The target is a lipoyl-binding domain-containing protein from Planctopirus, or possibly one domain of it: MDSEQAVKTIVAPDWSTSEPMILFAWLVEVGDVVAVGDRVAEIGIQGVSRDFECPARGVVKQRLVTAGSSISAGDVLLSLSLNEDLHDSSHPMSD

The starting binder was a nanobody of 117 residues, numbered here sequentially and not by an antibody scheme: QVQLQESGGGLVEAGGSLRLSCLGSGLVSSILFTGWFRQAPGKEREFVASINRDGDITNYADSVKGRFTISRDNAKNTVYLQMSSLKPEDTAVYYCAGFRRRAGPVWGQGTQVTVSS

Predicted complex (target, then binder):
């Protein structure tokens, strides 16, 4: 694997041990910048939607579940590219 | 503010068709996805279908695939659910919902669909 924390997977929350969760909608697109606490999806439990807040910062790289799909706690929902400086070569990249 | 209002529900025979409309008013551009949901007596509200703002991404529950079609007309701020090959099991109150990044979901008041056998 390349650099530490280059990609972080975000998993479905453990909100209920007995009821299925359904992805109702994504609130973010690939390429969006997210911060800790940003709402990234609406997840339904027993027909009631709840905000899923992102537990990490980064840039949305991949959304791994489609709306209407059942999800379980711990399933990978999305991946983020972490915003950390891995360029030690002091190569100026800014415009 | 955003408001959604469903219409088009009614009584229909099994095998029949019905078209539901979800009219948006107010700041409808804030809605990223619009979904149809339904709740039958004594059951939980369940996902039926969804469509994104551009109309090029749609999703359907397995129970309605091949029978229901979600579409939208952005000039009229309306999302449609065309229901075909209706079954008594499709009897429910149908709701549309709008999902927004910077505010909670918006729900309509619901429209009754009753499918007689």
């Amino acid at each position: 694997m390349d650099s530490e924390q280059a990609v972080k997977t975000i998993v479905a929350p453990d909100w209920s041990t007995s009821e299925p969760m359904i992805l109702f909608a994504w609130l973010v697109e690939v390429g969006d910048v997210v911060a800790v606490g940003d709402r990234v999806a609406e997840i339904g439990i027993q027909g009631v939607s709840r905000d899923f807040e992102c537990p990490a910062r980064g840039v949305v790289k991949q959304r791994l579940v489609t709306a209407g799909s059942s999800i379980s706690a711990g399933d990978v929902l999305l991946s983020l590219s972490l915003n950390e400086d891995l360029h030690d070569s002091s190569h100026p990249m800014s415009d | 503010q955003v408001q959604l209002q469903e219409s088009g529900g009614g009584l229909v025979e099994a095998g029949g068709s019905l078209r539901l409309s979800c009219l948006g008013s107010g700041l409808v551009s804030s809605i990223l996805f619009t979904g149809w949901f339904r709740q039958a007596p004594g059951k939980e509200r369940e996902f039926v279908a969804s469509i994104n703002r551009d109309g090029d991404i749609t999703n359907y529950a397995d129970s309605v695939k091949g029978r229901f079609t979600i579409s939208r007309d952005n000039a009229k701020n309306t999302v449609y659910l065309q229901m075909s090959s209706l079954k008594p099991e499709d009897t429910a109150v149908y709701y549309c919902a709008g999902f927004r990044r910077r505010a909670g979901p918006v729900w309509g008041q619901g429209t009754q669909v009753t499918v007689s056998s």

The site combined hydrophobic target residues (F24, A25, W26, L27) with the charged R39 and E42 and two loops, one at Q46 and G47, the other at T66 and A67. The nanobody's CDR3 laid F99 against target F24, A25 and E42, and hydrogen-bonded to R39 through its backbone. CDR1 reached target L27 and CDR2 reached A67, while framework residues covered F24 and both loops. All structures and outcomes described here were computed from predicted interfaces, and none was measured.

The first design made the replacement R101->K in CDR3. The arginine had formed salt bridges with target D32 and D38, a hydrogen bond to the V33 backbone, and another from its own backbone to R39. Where lysine stood in, predicted affinity slipped, so the starting nanobody remained the current lead. K101 kept the links to D32 and R39 but lost the others, probably because one amine cannot reach as many partners as a broad guanidinium group.

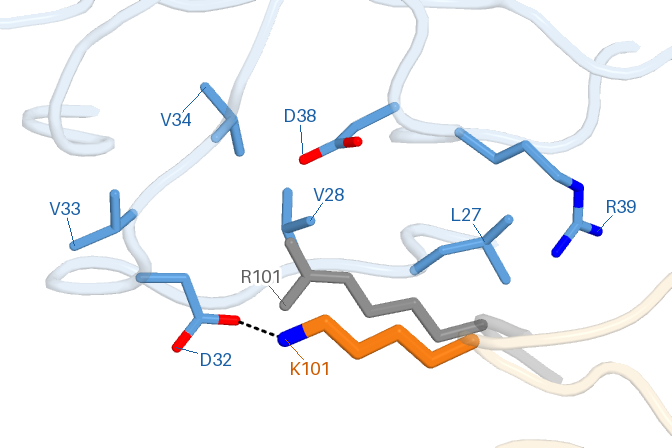
R101->K is shown with the old side chain in gray, the new one in orange, and target residues including D32, D38 and R39 in blue. The close-ups each come from a single predicted structure, whose polar contacts are dashed; the text goes by what most predictions agree on, which may be fewer bonds.

In CDR2, S50->V replaced a serine that only grazed target A67. With valine, predicted binding came out stronger, and this design became the current lead. V50 rested against A67, plausibly a snugger partner for its methyl group in this setting. Binder F33 gained contacts with target W26 and A67, and binder F47 with F24, although F47 and N59 drew away from A67 and binder R45 from G47.

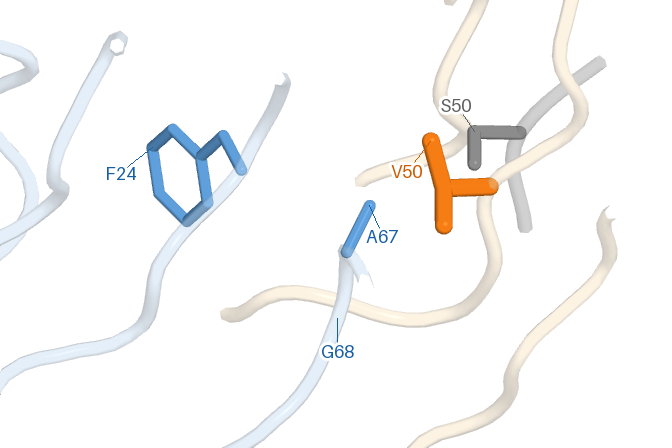
S50->V is shown beside target F24, A67 and G68.

The next design combined V50->S with P105->F in CDR3. The valine had leaned on target A67, and the proline had lightly brushed E42 and S49. Predicted binding worsened sharply. The nanobody could not be placed reliably, leaving no new contacts to interpret. Exchanging a rigid proline for a bulky aromatic may have disturbed CDR3, but that replacement was not tested alone.

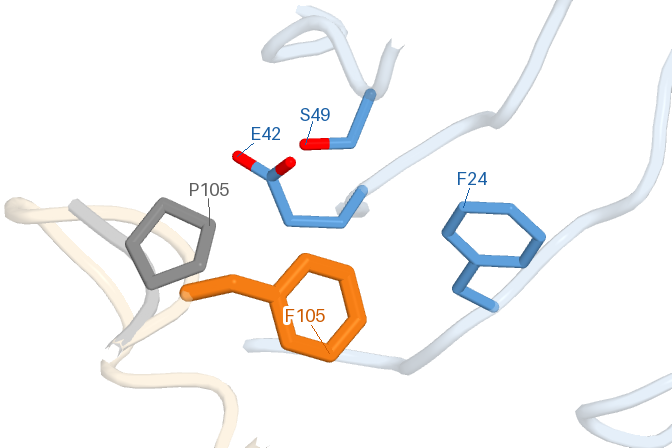
P105->F is laid onto the earlier design's pose, near target F24, E42 and S49.

F33->I altered a CDR1 residue whose ring lay against target A25, W26 and A67. Where this replacement was made, modelled affinity fell. The pose shifted, and I33 touched A25 and L27. New contacts appeared elsewhere, including a backbone hydrogen bond between binder F47 and target G47, but binder V50 and N59 lost their hold on A67. The shorter, branched side chain apparently could not support the same arrangement.

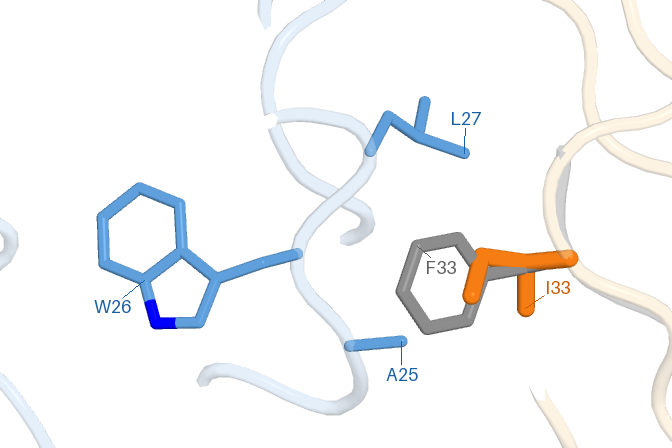
F33->I is shown near target A25, W26 and L27, with the old binder laid onto the new pose.

R101->P replaced an arginine that, in the current lead, paired with target D32 and bonded through its backbone to R39. With proline, computed binding came out far weaker. The nanobody took a different pose in which P101 had no lasting partner. Proline removes both the charge and the backbone NH and also restricts the loop, any of which could have mattered.

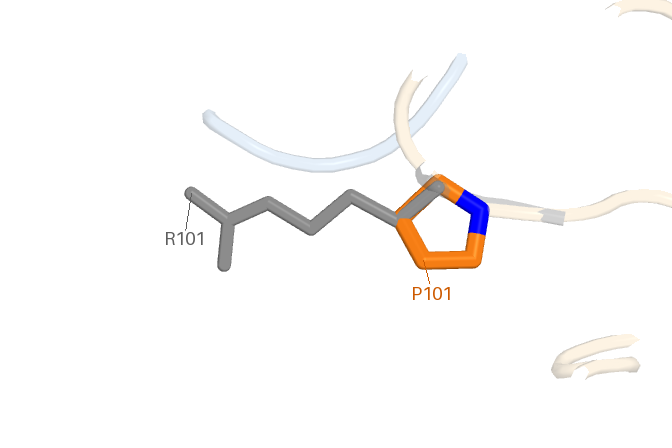
R101->P is shown with the old binder laid onto the new pose.

Next door, R100->G changed a residue whose contact was a backbone hydrogen bond to target R39. The predicted consequence was poorer binding. In a different pose, G100 only skimmed target P20. Glycine can make backbone bonds too, so its flexibility may have loosened the loop shape that presented this one.

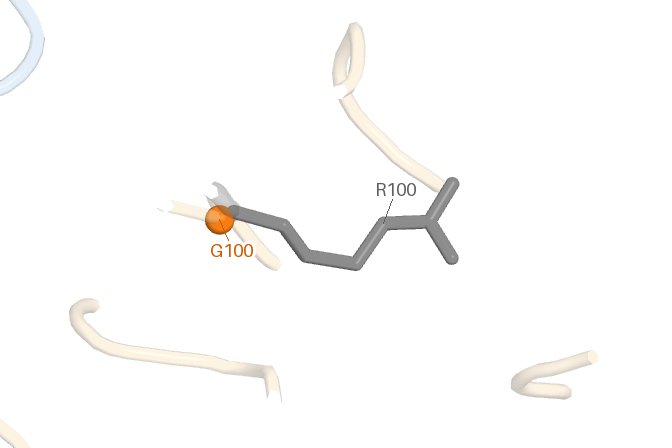
R100->G is shown with the old binder superimposed on the new pose.

R100->P put a ring into the same stretch of R39-bonded backbone. Where proline was introduced, expected affinity declined. The pose shifted, and P100 made no consistent contact. Since both a freer and a stiffer residue fared worse than arginine, this part of CDR3 probably depended on a particular backbone geometry.

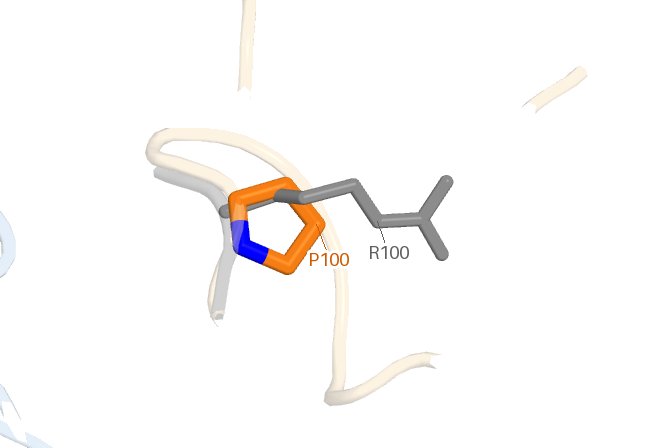
The replacement R100->P is shown in close-up.

V50->F enlarged the CDR2 side chain that sat against target A67. With phenylalanine, predicted binding was much weaker than for the current lead. F50 met target F24, Q46 and G47 in a different pose. The ring was probably too large for the space beside A67, so its new contacts came at the expense of the earlier fit.

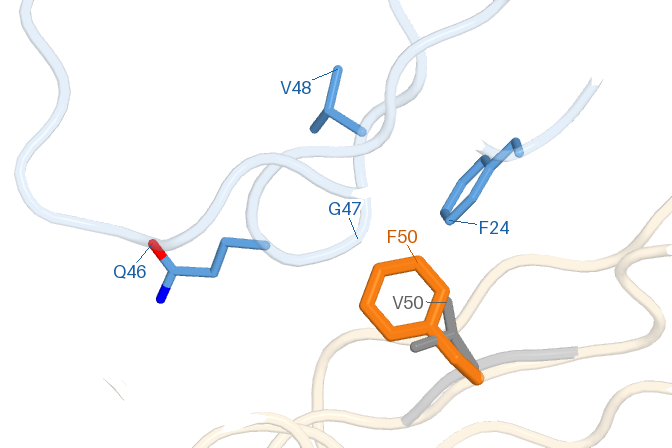
V50->F is shown near target F24, Q46 and G47, with the old binder laid onto the new pose.

F33->E and R101->K were then made together. F33 had touched target A25, W26 and A67, while R101 had engaged D32 and R39. For this pair, predicted binding improved, and both replacements joined V50 in the current lead. E33 still lay against A25 and W26. K101 kept the arginine's links and added a salt bridge to target E29, while binder L32 gained contact with V28 and E29. A closer fit along that target loop may explain the gain. Lysine alone had been unfavorable in the starting nanobody, so context seems to have mattered, but neither replacement can be credited separately.

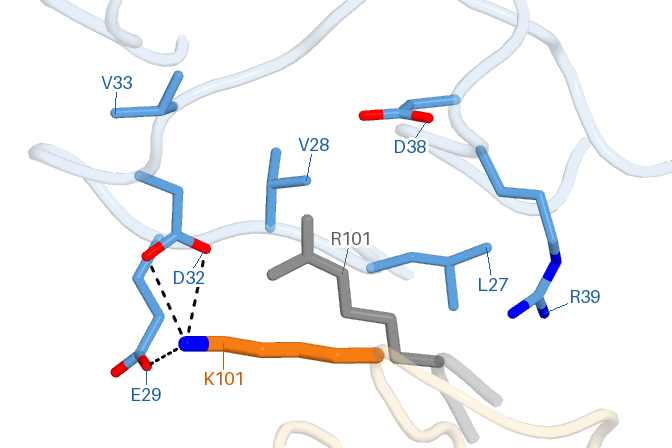
R101->K is shown among target residues including E29, D32 and R39.

In CDR2, I57->D replaced a side chain at the fringe of target T66. Where aspartate took its place, computed affinity dropped. D57 came just within reach of target R63 without forming a salt bridge. Binder P105 gained contact with E42, but L32 lost target V28 and E29, and N59 lost G68. Simply bringing opposite charges near each other was apparently not enough.

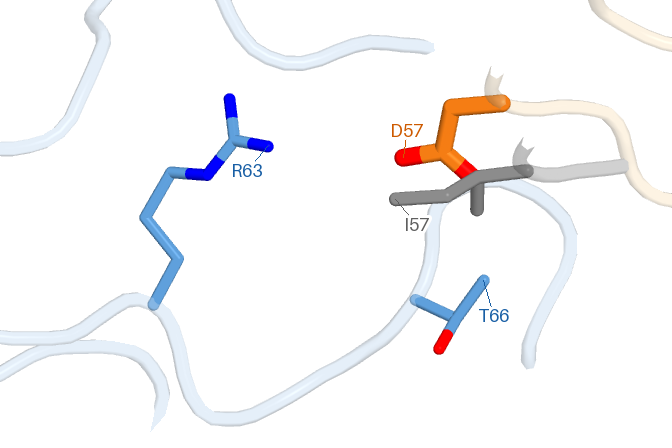
I57->D is shown beside target R63 and T66.

N59->Q lengthened a CDR2 residue that touched target T66 and G68 and hydrogen-bonded to S69 and the A67 backbone. With glutamine, modelled binding came out far weaker. Q59 rested on T66 and A67 but made neither hydrogen bond, and binder L32 and F47 also lost contacts. The extra methylene probably carried the amide past its partners.

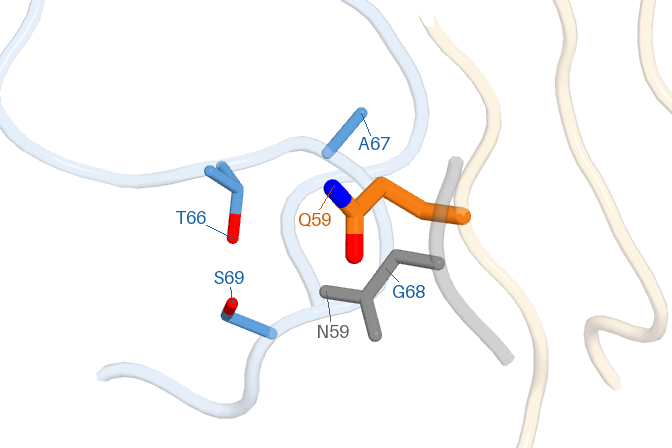
N59->Q is shown against target T66, A67, G68 and S69.

Also in CDR2, R53->L replaced an arginine that formed a salt bridge with target E29. Binding was predicted to worsen. L53 found no stable partner, and the backbone bond from binder K101 to target R39 disappeared. Leucine has no charge to offer an acidic neighbor, which likely accounts for part of the loss.

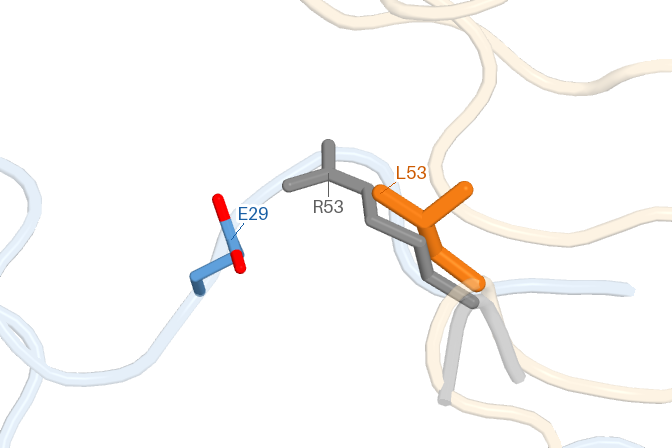
R53->L is shown with target E29.

N59->G removed the side chain that had been nestled against target T66 through S69. Where glycine was substituted, predicted affinity slipped. G59 only brushed T66 and A67, the hydrogen bonds were gone, and binder L32 and F47 again lost contacts. The penalty was smaller than with glutamine, suggesting that a gap here was easier to tolerate than an overlong side chain.

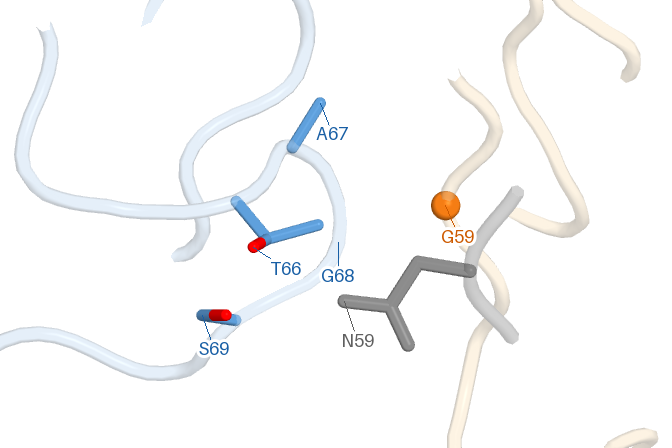
N59->G is shown beside the target stretch from T66 to S69.

Another design paired E33->L with R102->G in CDR3. The glutamate had lain against target A25 and W26, and the arginine had made only glancing contact with R39. With both replacements, computed binding came out much weaker. The nanobody settled differently, with L33 on target Q46 and G47 and G102 lacking a regular partner. This design alone could not show which change was responsible.

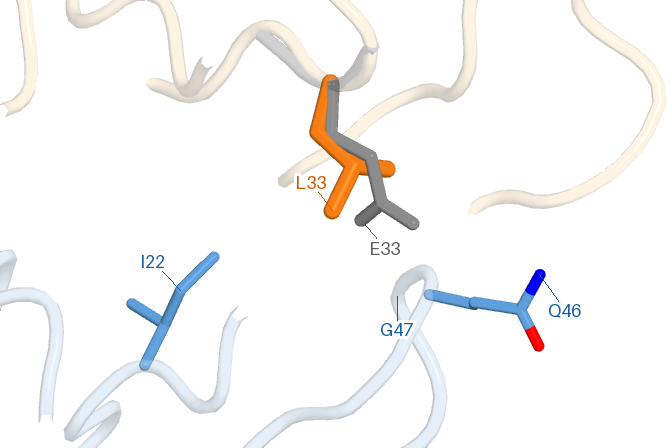
E33->L is shown near target I22, Q46 and G47, with the old binder laid onto the new pose.

In CDR1, L32->G took away a side chain that spanned target L27, V28 and E29. The modelled result was weaker binding. G32 held no persistent contact, binder N59 lost its links to target G68 and S69, and K101 no longer pressed against E29. Leucine probably both covered hydrophobic surface and steadied the wider interface.

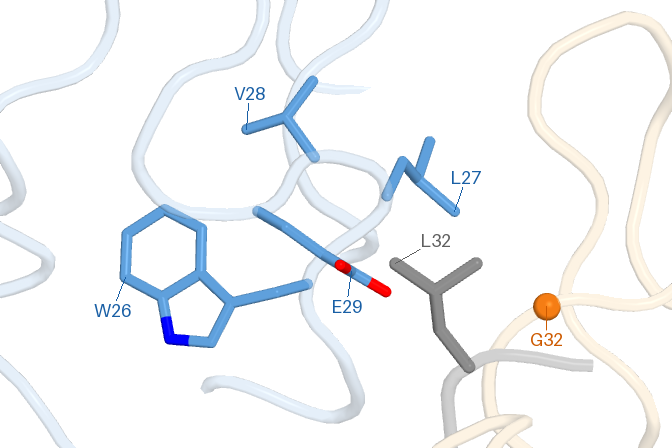
L32->G is shown beside target W26, L27, V28 and E29.

E33->L was then made alone, at the residue adjoining target A25 and W26. Where leucine was the only change, predicted affinity fell steeply. No trustworthy pose emerged, so contacts cannot explain the result. It did show that this replacement could cause a large loss without R102->G.

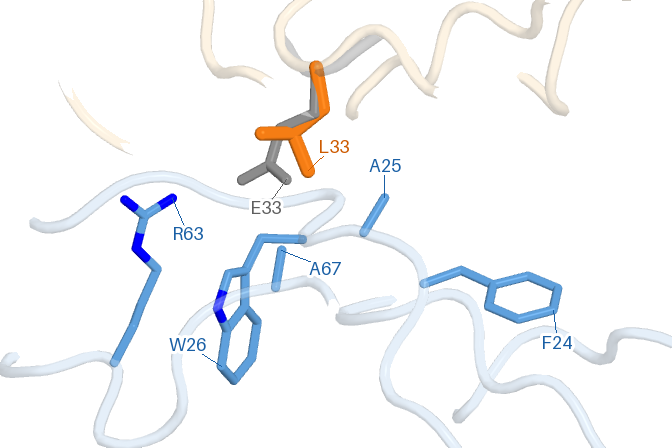
E33->L is laid onto the earlier design's pose, near target residues including A25, W26 and A67.

L32->P returned to the leucine lying along target L27, V28 and E29. With proline, expected binding came out far below that of the current lead. P32 retained only L27. Binder P105 gained E42, but F47 lost target I22 and F24, and N59 lost G68. Because proline kept some contact yet fared worse than glycine, it probably also distorted the CDR1 backbone.

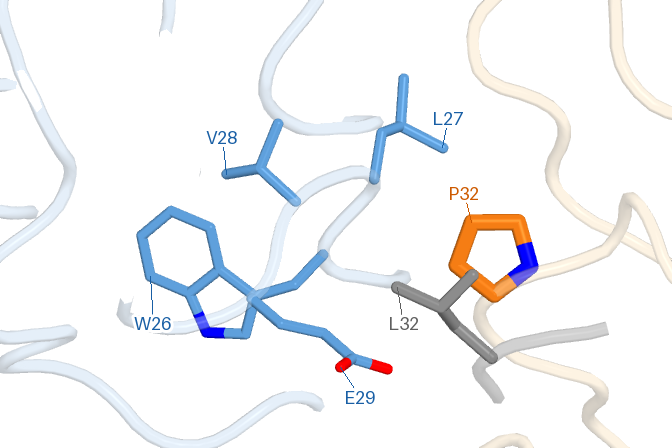
L32->P is shown alongside the target stretch from W26 to E29.

V50->S restored the original serine in place of the valine resting on target A67. Predicted binding improved, and this design became the current lead, retaining E33 and K101. S50 scarcely reached A67, but binder F47 and N59 both closed onto it, perhaps given room by the smaller residue. Meanwhile, binder L32 lost V28 and E29, F47 lost I22, and binder E44 approached the like-charged target E19. These mixed changes do not clearly explain the gain. Valine had been preferred alongside F33 and R101, so the better residue at position 50 appeared to depend on the rest of the binder.

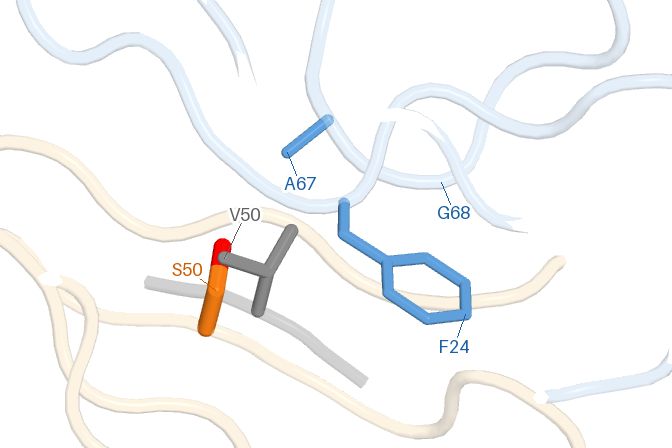
V50->S is shown beside target F24, A67 and G68.

E33->I replaced a glutamate that now rested on target A25 alone. Where isoleucine was introduced, computed affinity declined. I33 also touched A25, but framework W107 lost its contact with target F24. The local contacts do not reveal why glutamate was preferred, though leucine and isoleucine had now done poorly whenever they were tried here.

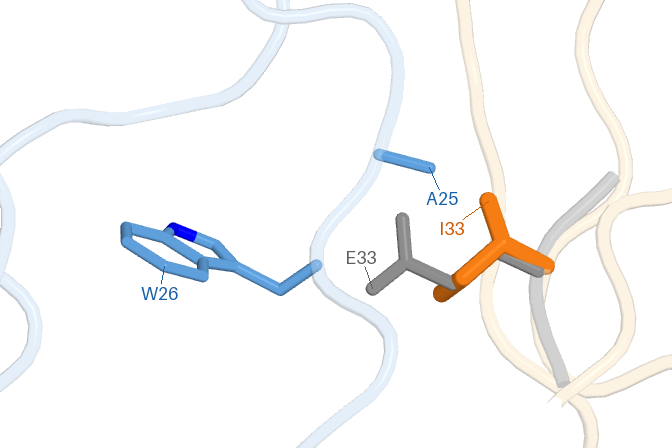
E33->I is shown with target A25 and W26.

The best design overall carried F33->E and R101->K, with position 50 back at serine. It was predicted to bind far better than the starting nanobody, with a confidently modelled interface. Its sequence was: QVQLQESGGGLVEAGGSLRLSCLGSGLVSSILETGWFRQAPGKEREFVASINRDGDITNYADSVKGRFTISRDNAKNTVYLQMSSLKPEDTAVYYCAGFRKRAGPVWGQGTQVTVSS

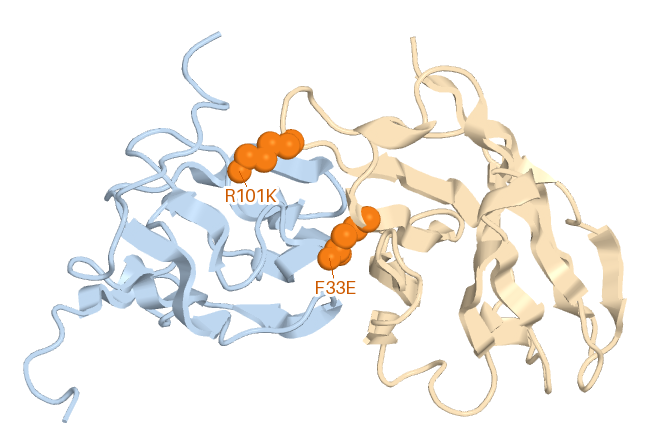
The final complex is shown with the target in pale blue, the binder in pale orange, and the side chains that differ from the start as orange spheres.

For this target, the predictions favored a binder that surrounded F24 with aromatic side chains, here F37, F99 and W107, and presented the CDR3 backbone at positions 100, 101 and 103 to target R39. Binder F47 and N59 covered the A67 region, while E44 and R45 met target Q46 and G47. Those aromatic and framework residues were never replaced, so their importance is inferred from contacts alone.

Among the binder positions tested, the predictions favored leucine at 32 against target L27, the short amide of asparagine at 59, isoleucine at 57, and arginine at 53 and 100. Glutamate at 33 and lysine at 101 were favored as a pair, and position 50 needed a small side chain, with serine preferred alongside that pair. They argued against glycine or proline at 32 and 100, proline at 101, leucine or isoleucine at 33, a bulky ring at 50, and either lengthening or removing the side chain at 59.